Antibody binding at a helical patch of a bacterial monooxygenase

An isoleucine on a helix of the target, a bacterial antibiotic biosynthesis monooxygenase, sits among a cluster of heavy-chain side chains in the starting antibody Fv. The helical stretch around it mixes hydrophobic and acidic residues and is bordered by strands and loops. All structures here are computed rather than measured, as is every verdict on whether a change strengthens, weakens or preserves binding.

Target sequence: MRHDAPLTEREDTARPAPGGPHAFTVEFRLKPGCAEAFMDLLTPVLDAMRHEPTFINAVLHRDPEDANRFMLYETWADLQDVIEVQIGRPYRQAFWDRLPDLLAEPRRIGTWQPMRSDFAFFSAW

Starting design: VH: QVQLVQSGAEVKKPGASVKVSCKASGYNIALHPVNWMRQAPGQGLEWMGWIFLFLNLTTYADKFQGRVTFTLDTSISTAYMELSRLRSDDTAVYYCARLPEVEDKNDYWGQGTLVTVSS VL: DVVMTQSPLSLPVTLGQPASISCRSSQSVKNVYGNDKLHWYLQKPGQSPQLLIYLASNRYSGVPDRFSGSGSGTDFTLKISRVEAEDVGVYYCMQGLYEPYTFGQGTKLEIK

Folding the sequences together gives this model.
Amino acid sequence: MRHDAPLTEREDTARPAPGGPHAFTVEFRLKPGCAEAFMDLLTPVLDAMRHEPTFINAVLHRDPEDANRFMLYETWADLQDVIEVQIGRPYRQAFWDRLPDLLAEPRRIGTWQPMRSDFAFFSAW
Amino acid sequence: QVQLVQSGAEVKKPGASVKVSCKASGYNIALHPVNWMRQAPGQGLEWMGWIFLFLNLTTYADKFQGRVTFTLDTSISTAYMELSRLRSDDTAVYYCARLPEVEDKNDYWGQGTLVTVSS
Amino acid sequence: DVVMTQSPLSLPVTLGQPASISCRSSQSVKNVYGNDKLHWYLQKPGQSPQLLIYLASNRYSGVPDRFSGSGSGTDFTLKISRVEAEDVGVYYCMQGLYEPYTFGQGTKLEIK
Repeated sequence: MRHDAPLTEREDTARPAPGGPHAFTVEFRLKPGCAEAFMDLLTPVLDAMRHEPTFINAVLHRDPEDANRFMLYETWADLQDVIEVQIGRPYRQAFWDRLPDLLAEPRRIGTWQPMRSDFAFFSAW
Repeated sequence: QVQLVQSGAEVKKPGASVKVSCKASGYNIALHPVNWMRQAPGQGLEWMGWIFLFLNLTTYADKFQGRVTFTLDTSISTAYMELSRLRSDDTAVYYCARLPEVEDKNDYWGQGTLVTVSS
Repeated sequence: DVVMTQSPLSLPVTLGQPASISCRSSQSVKNVYGNDKLHWYLQKPGQSPQLLIYLASNRYSGVPDRFSGSGSGTDFTLKISRVEAEDVGVYYCMQGLYEPYTFGQGTKLEIK
């Protein structure tokens, strides 16, 4: 028996990264008069991304006191997939190209690891 | 013609800090991860982490445990790596790079910055 | 961490002869879409690493067709069909799926 030798070395144990679920909160503050153009560009992105194999959920919010302020909450199964694949999807590119002209300021982005998820679906309006 | 151009060689004493710059031309540095690697003399390559301003994400390899900071100044298209509390085994050539990804087959490396830590 | 193991670590080759370098990962480097996040680099003396092969088998722009990559999952091979003098240097495999991204130890190719 070796004295002081570790029984197990963890140095070679890979930390699996599909990265686990990862959530973003993205705040958009628009220039006046830009909300319709913003929604026209964002809606096709939302309609397409829901079919991605790593998509978990998204909730688009509007500030009830500011018609030019939106917040998108979205959760994905794999952070590396978002970085390497999702942001590069062709269906996002029109939105990325036009978004700077619609914004009053740069997006504010929060990044989060989900700890608990409780959702119910609303009936369609 | 994409280029990543790094700052020049530095000589530092143990306990000091170093800040290496990496200026990108030919693409928007904020739209792609900037990876940092290092290579000690006669040794292999070691990944230090990346910064991806587009998603407001920064990741550091555990080995650099609160000693490294990545920043990016989009107004001058320049990424920075700052390594603090330097010790002699931090002597290495430091590289910035844009690495290939599934939807992005580009690979660009800076020329490297030699940081020498000696008393 | 994902350990990348290269073999051989030293590779003396006669000019014009083929060379083969093996890289094995401690776990699969294949993403959910079936892409192997495995890349091959050459570092010539005094230079930055330069990409040869990305995603296991795709030759990077400007890389001669004597270089080829193969393999999937955990076992990968870089082949040089006819070694030339400018091929001297250290070859690294790298995985880009799991953080920290990791490199193999390097294979030093020399002309004998």

Residues are numbered sequentially along each chain, not by an antibody convention, and the isoleucine is target Ile83. Each mutant is made from and compared with the working design, the best one so far.

Mutant 1. The predicted annotation for heavy-chain N56R + E103D is strongly affinity-reducing. In the working design, Asn56 of CDR-H2 rests against target Ile109 and hydrogen-bonds to its backbone, while Glu103 of CDR-H3 touches target Val85. The mutant cannot be placed reliably on the target, so its contacts are unknown. Arginine may be too long to keep the backbone bond, and aspartate may fall short of Val85, but the effects cannot be separated. Neither change is kept.

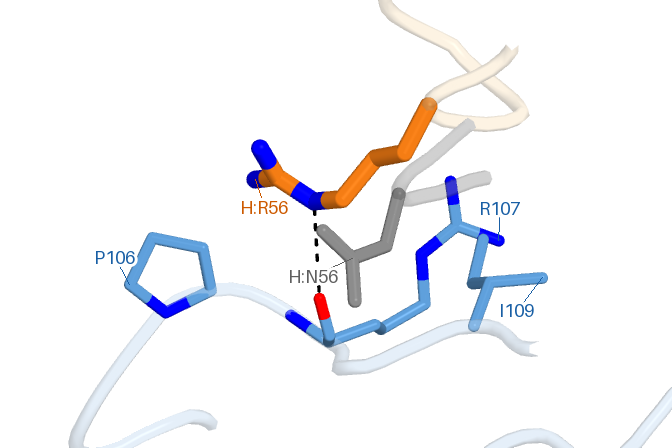
Heavy-chain N56R, with the old side chain gray, the new one orange, and target Pro106, Arg107 and Ile109 blue. Here and below, any dashes link polar atoms that lie close in one sampled model; a bond that most other predictions lack is treated as absent in the text.

Mutant 2. Light-chain Y33D, assessed against the target, shows a large predicted loss in affinity. Tyr33 of CDR-L1 lies against target Pro53, Asp81 and Val85 and hydrogen-bonds to Asp81 and Gln86. With aspartate, no dependable binding arrangement emerges. The change probably costs both the ring's packing and the hydroxyl's reach, while bringing negative charge toward Asp81. Tyrosine stays.

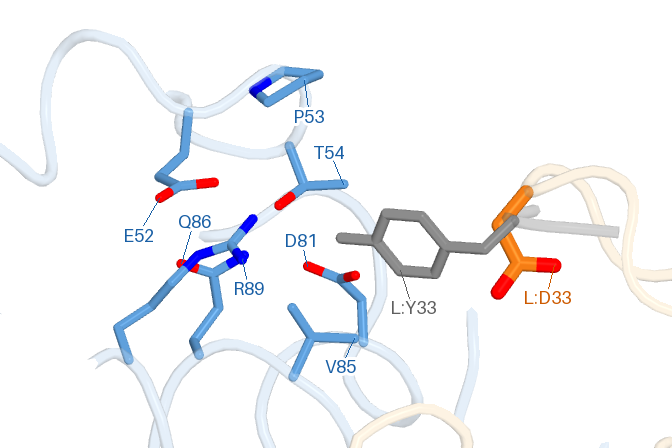
Light-chain Y33D beside target Glu52, Pro53, Thr54, Asp81, Val85, Gln86 and Arg89.

Mutant 3. Against the target, the heavy-chain F52H + D107A form is predicted to perform far worse than the working design. Phe52 of CDR-H2 covers target Ile83 and Ile87, whereas Asp107 of CDR-H3 has no lasting contact with the target. The mutant's placement is uncertain. The more polar histidine plausibly suits the isoleucines poorly, although losing Asp107 could also disturb its loop. Both changes are dropped.

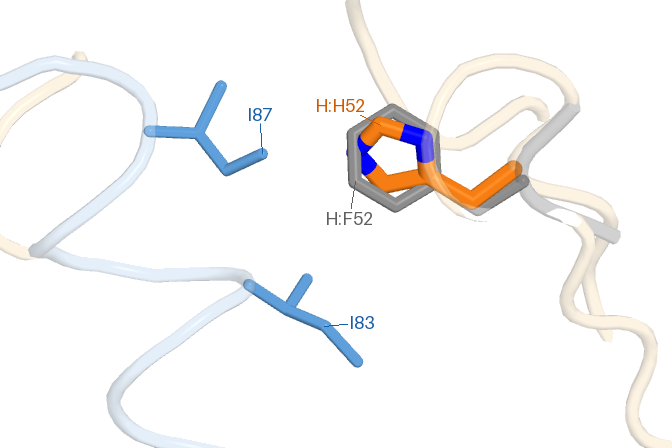
Heavy-chain F52H with target Ile83 and Ile87.

Mutant 4. The computed verdict on light-chain E99L is affinity-enhancing. Glu99 of CDR-L3 only grazes target Arg15 and Gln80, while leucine settles against Pro18 and Gln80. The benefit may come from this packing, or from removing a poorly paired negative charge near an acidic surface. Leu99 enters the working design.

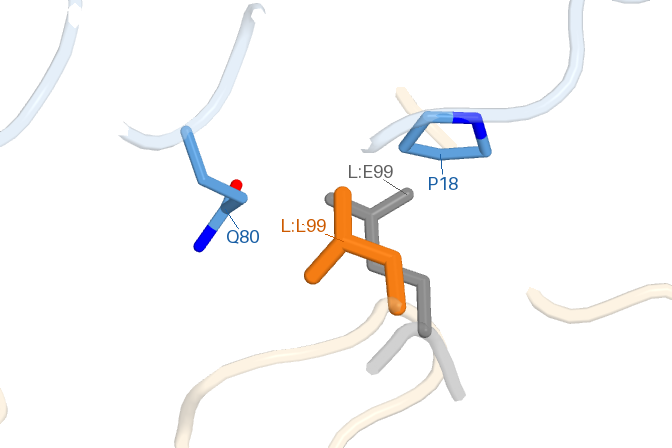
Light-chain E99L with target Pro18 and Gln80.

Mutant 5. Heavy-chain E101L + light-chain V32Y gives a predicted gain in affinity. Heavy-chain Glu101, in CDR-H3, lies against target Glu84, and leucine keeps that contact without pairing like charges. Light-chain Val32, in CDR-L1, scarcely reaches target Thr54. Tyrosine there spreads across target Arg15, Thr54, Asp78 and Asp81, with a hydrogen bond to Asp78 and a backbone hydrogen bond to Arg15. Nearby, heavy-chain Glu103 gains a backbone-to-backbone bond with target Glu84 and contact with Gly88, and light-chain Leu97 replaces Leu99 against target Pro18. Either change could contribute, and both are carried forward.

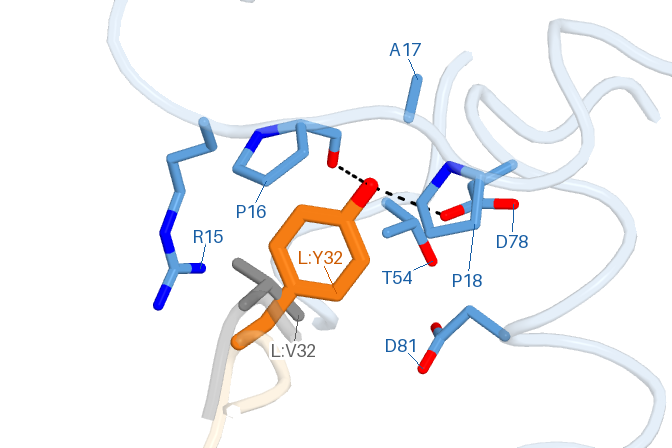
Light-chain V32Y among target Arg15, Pro16, Ala17, Pro18, Thr54, Asp78 and Asp81.

Mutant 6. The light-chain L99S form is expected to bind on a par with the working design. Leu99 by now touches only target Gln80, and serine makes no persistent contact. Since that packing appears dispensable, the earlier gain at this position may owe more to removing glutamate than to adding leucine. Leu99 is retained.

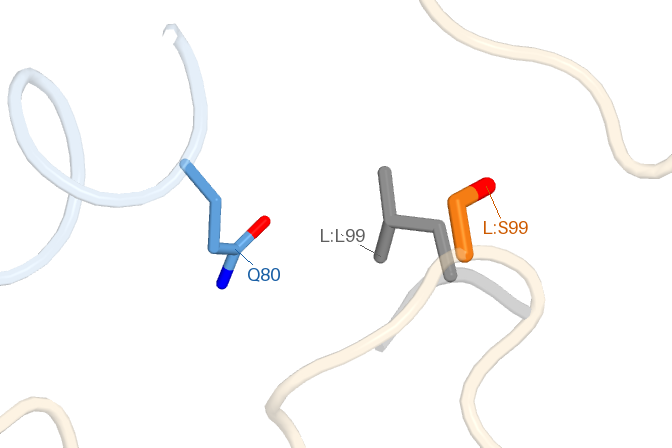
Light-chain L99S with target Gln80.

Mutant 7. Heavy-chain F52G is classed by the prediction as strongly affinity-reducing. Glycine gives up the ring's contacts with target Ile83 and Ile87 and supplies none of its own. This single change shows that Phe52 matters in the model, probably because it fills the space over the isoleucines, though glycine may also loosen the loop. Phenylalanine stays.

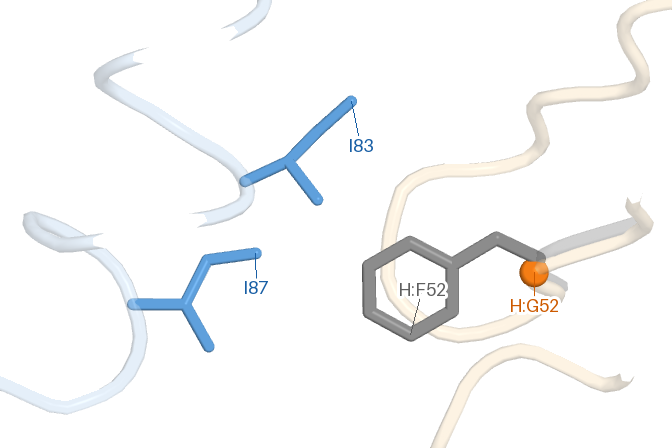
Heavy-chain F52G with target Ile83 and Ile87.

Mutant 8. Light-chain Y32E + Y98W, modelled against the target, shows a loss in affinity. Glu32 forfeits the tyrosine's packing and hydrogen bonds and puts a negative charge close to target Asp78. In CDR-L3, Trp98 touches target Pro16 and Pro18 just as Tyr98 does. Elsewhere, light-chain Tyr33 loses its hydrogen bond to target Asp81, and heavy-chain Asn56 its packing against target Ile109. The contacts point to Y32E as the likelier cause without isolating it. Neither change is kept.

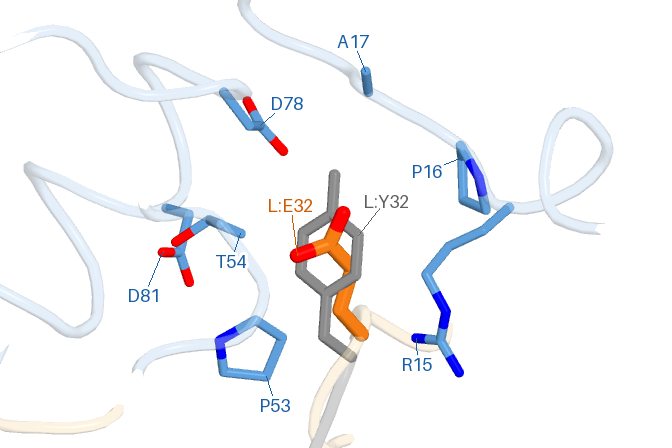
Light-chain Y32E among target Arg15, Pro16, Ala17, Pro53, Thr54, Asp78 and Asp81.

Mutant 9. Against the target, the heavy-chain L55D + V102A form is computed to fare far worse than the working design. Leu55 of CDR-H2 nestles against target Phe24 and Ile87, and Val102 of CDR-H3 meets target Val85. No trustworthy model of the mutant complex results. Burying a carboxylate among hydrophobic groups is likely to be costly, and alanine offers Val85 less surface, but their shares are unknown. Both changes are discarded.

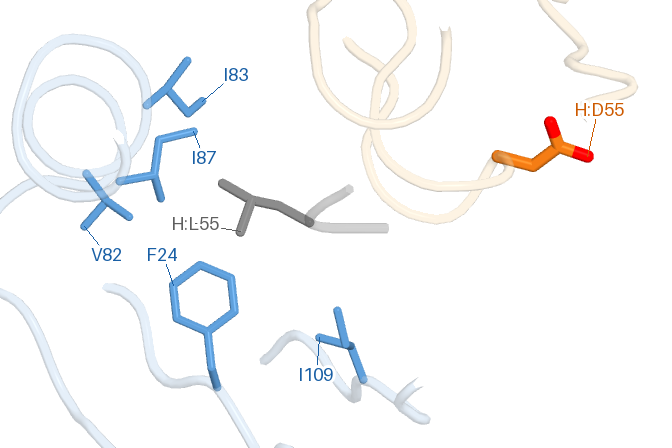
Heavy-chain L55D, laid onto the earlier design's pose, with target Phe24, Val82, Ile83, Ile87 and Ile109.

Mutant 10. The predicted annotation for heavy-chain E103M is affinity-enhancing. Methionine keeps the glutamate's backbone-to-backbone bond with target Glu84 and its contacts with Val85 and Gly88, so the contacts alone do not explain the gain. A neutral side chain of similar length may be easier to bury beside a valine on an acidic helix. Met103 joins the working design.

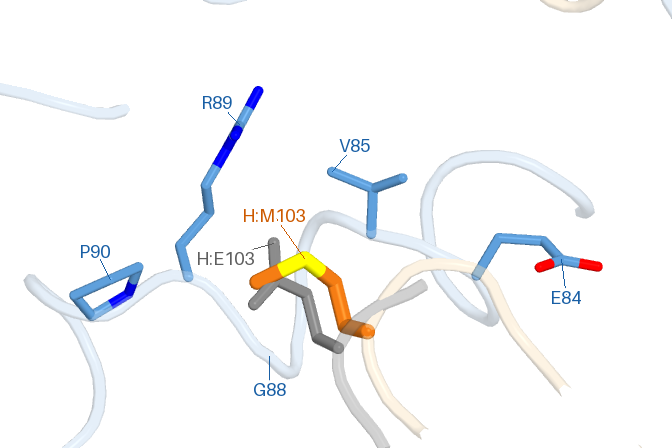
Heavy-chain E103M with target Glu84, Val85, Gly88, Arg89 and Pro90.

Mutant 11. Light-chain V29D shows essentially no change in predicted affinity. Neither valine nor aspartate at this CDR-L1 position holds a contact with the target, which probably explains why the charge is tolerated. Val29 remains.

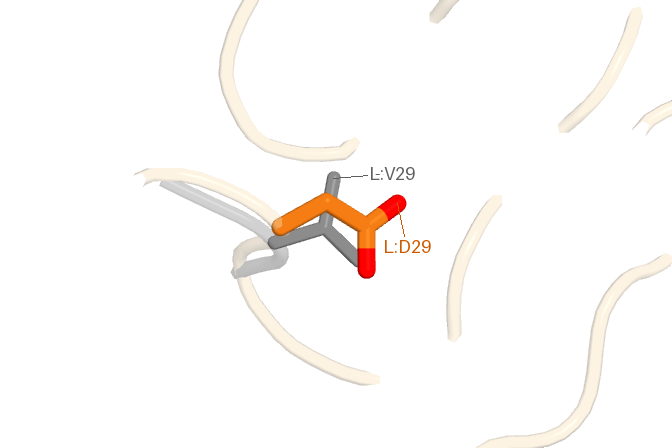
Light-chain V29D, with no target residue near enough to be drawn.

Mutant 12. The light-chain V29E form is predicted to perform about as well as the working design. The longer acid also fails to engage the target. Light-chain Tyr32 picks up packing and a backbone hydrogen bond with target Arg15, plus a bond to the backbone of Pro16, but these bring no evident benefit. The change is not adopted.

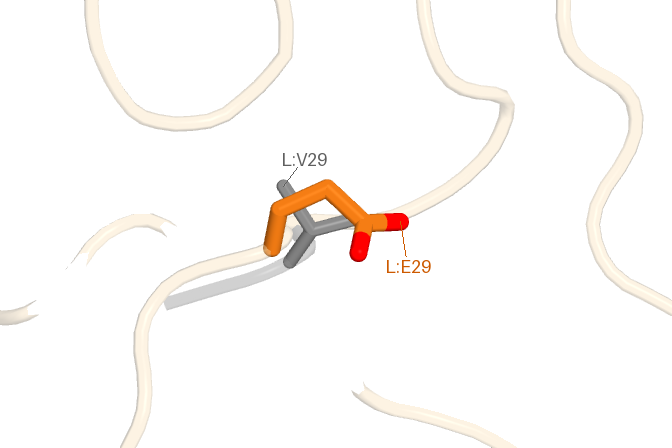
Light-chain V29E, with no target residue within drawing range.

Mutant 13. The computed verdict on heavy-chain L101E is affinity-reducing. Leu101 contacts target Ile83 and Glu84. Glutamate keeps only the latter contact and brings like charges together. Heavy-chain Val102 also loses its backbone hydrogen bond to Glu84, and new contacts of heavy-chain Leu55 with target Ile83 and light-chain Leu99 with target Gln80 do not compensate. This reversal isolates one change from mutant 5 and supports leucine in its own right, probably because it avoids repulsion. Leu101 stays.

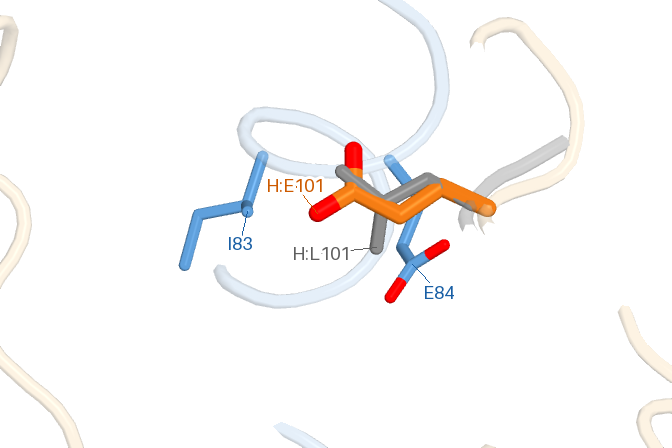
Heavy-chain L101E with target Ile83 and Glu84.

Mutant 14. Light-chain Y98F, assessed against the target, leaves predicted affinity about the same. Tyr98 leans on target Pro18, while phenylalanine touches both Pro16 and Pro18, and light-chain Tyr32 gains contact with target Arg15. The hydroxyl appears unnecessary for resting a ring against these prolines. Tyr98 is retained.

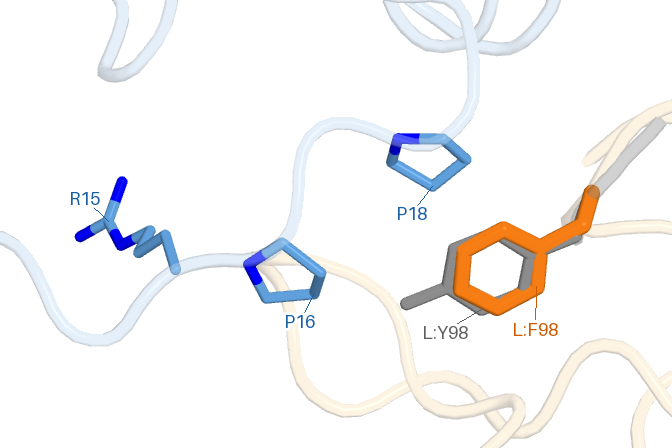
Light-chain Y98F with target Arg15, Pro16 and Pro18.

The best design overall is mutant 10, which carries heavy-chain E101L + E103M and light-chain V32Y + E99L. It is predicted to bind far better than the starting design, and its interface is modelled with confidence.

Final design: VH: QVQLVQSGAEVKKPGASVKVSCKASGYNIALHPVNWMRQAPGQGLEWMGWIFLFLNLTTYADKFQGRVTFTLDTSISTAYMELSRLRSDDTAVYYCARLPLVMDKNDYWGQGTLVTVSS VL: DVVMTQSPLSLPVTLGQPASISCRSSQSVKNYYGNDKLHWYLQKPGQSPQLLIYLASNRYSGVPDRFSGSGSGTDFTLKISRVEAEDVGVYYCMQGLYLPYTFGQGTKLEIK

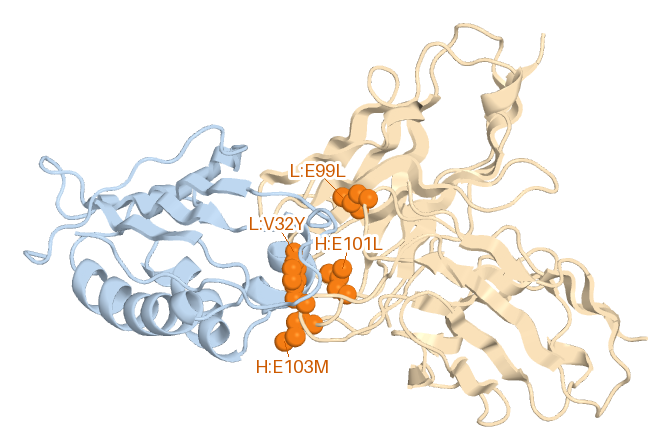
The whole final complex, with the target pale blue, the antibody pale orange, and side chains that differ from the start as orange spheres.

The predictions favor a binder that covers the target's hydrophobic patch with large nonpolar side chains. Heavy-chain Phe52 over target Ile83 and Ile87 has the most direct support. Heavy-chain Leu55 against target Phe24 and Asn56 at the backbone of target Ile109 also appear worth keeping, though each is changed only in a pair. Heavy-chain Trp50, Phe54 and Leu57 complete this surface but are untested. Beside target Glu84 and Val85, the predictions favor neutral, hydrophobic residues in CDR-H3, namely Leu101 and Met103 flanking Val102.

On the light chain, they favor tyrosine at position 33, and probably at 32, where a ring can pack while hydrogen-bonding to target Asp81 or Asp78. Light-chain Lys37 adds an untested salt bridge to target Glu84. Light-chain position 98 accepts tyrosine or phenylalanine, 99 accepts leucine or serine, and 29, away from the target, tolerates acids. The things to avoid are stripping hydrophobic bulk from CDR-H2 and placing carboxylates against the hydrophobic patch or near target Asp78, Asp81 and Glu84.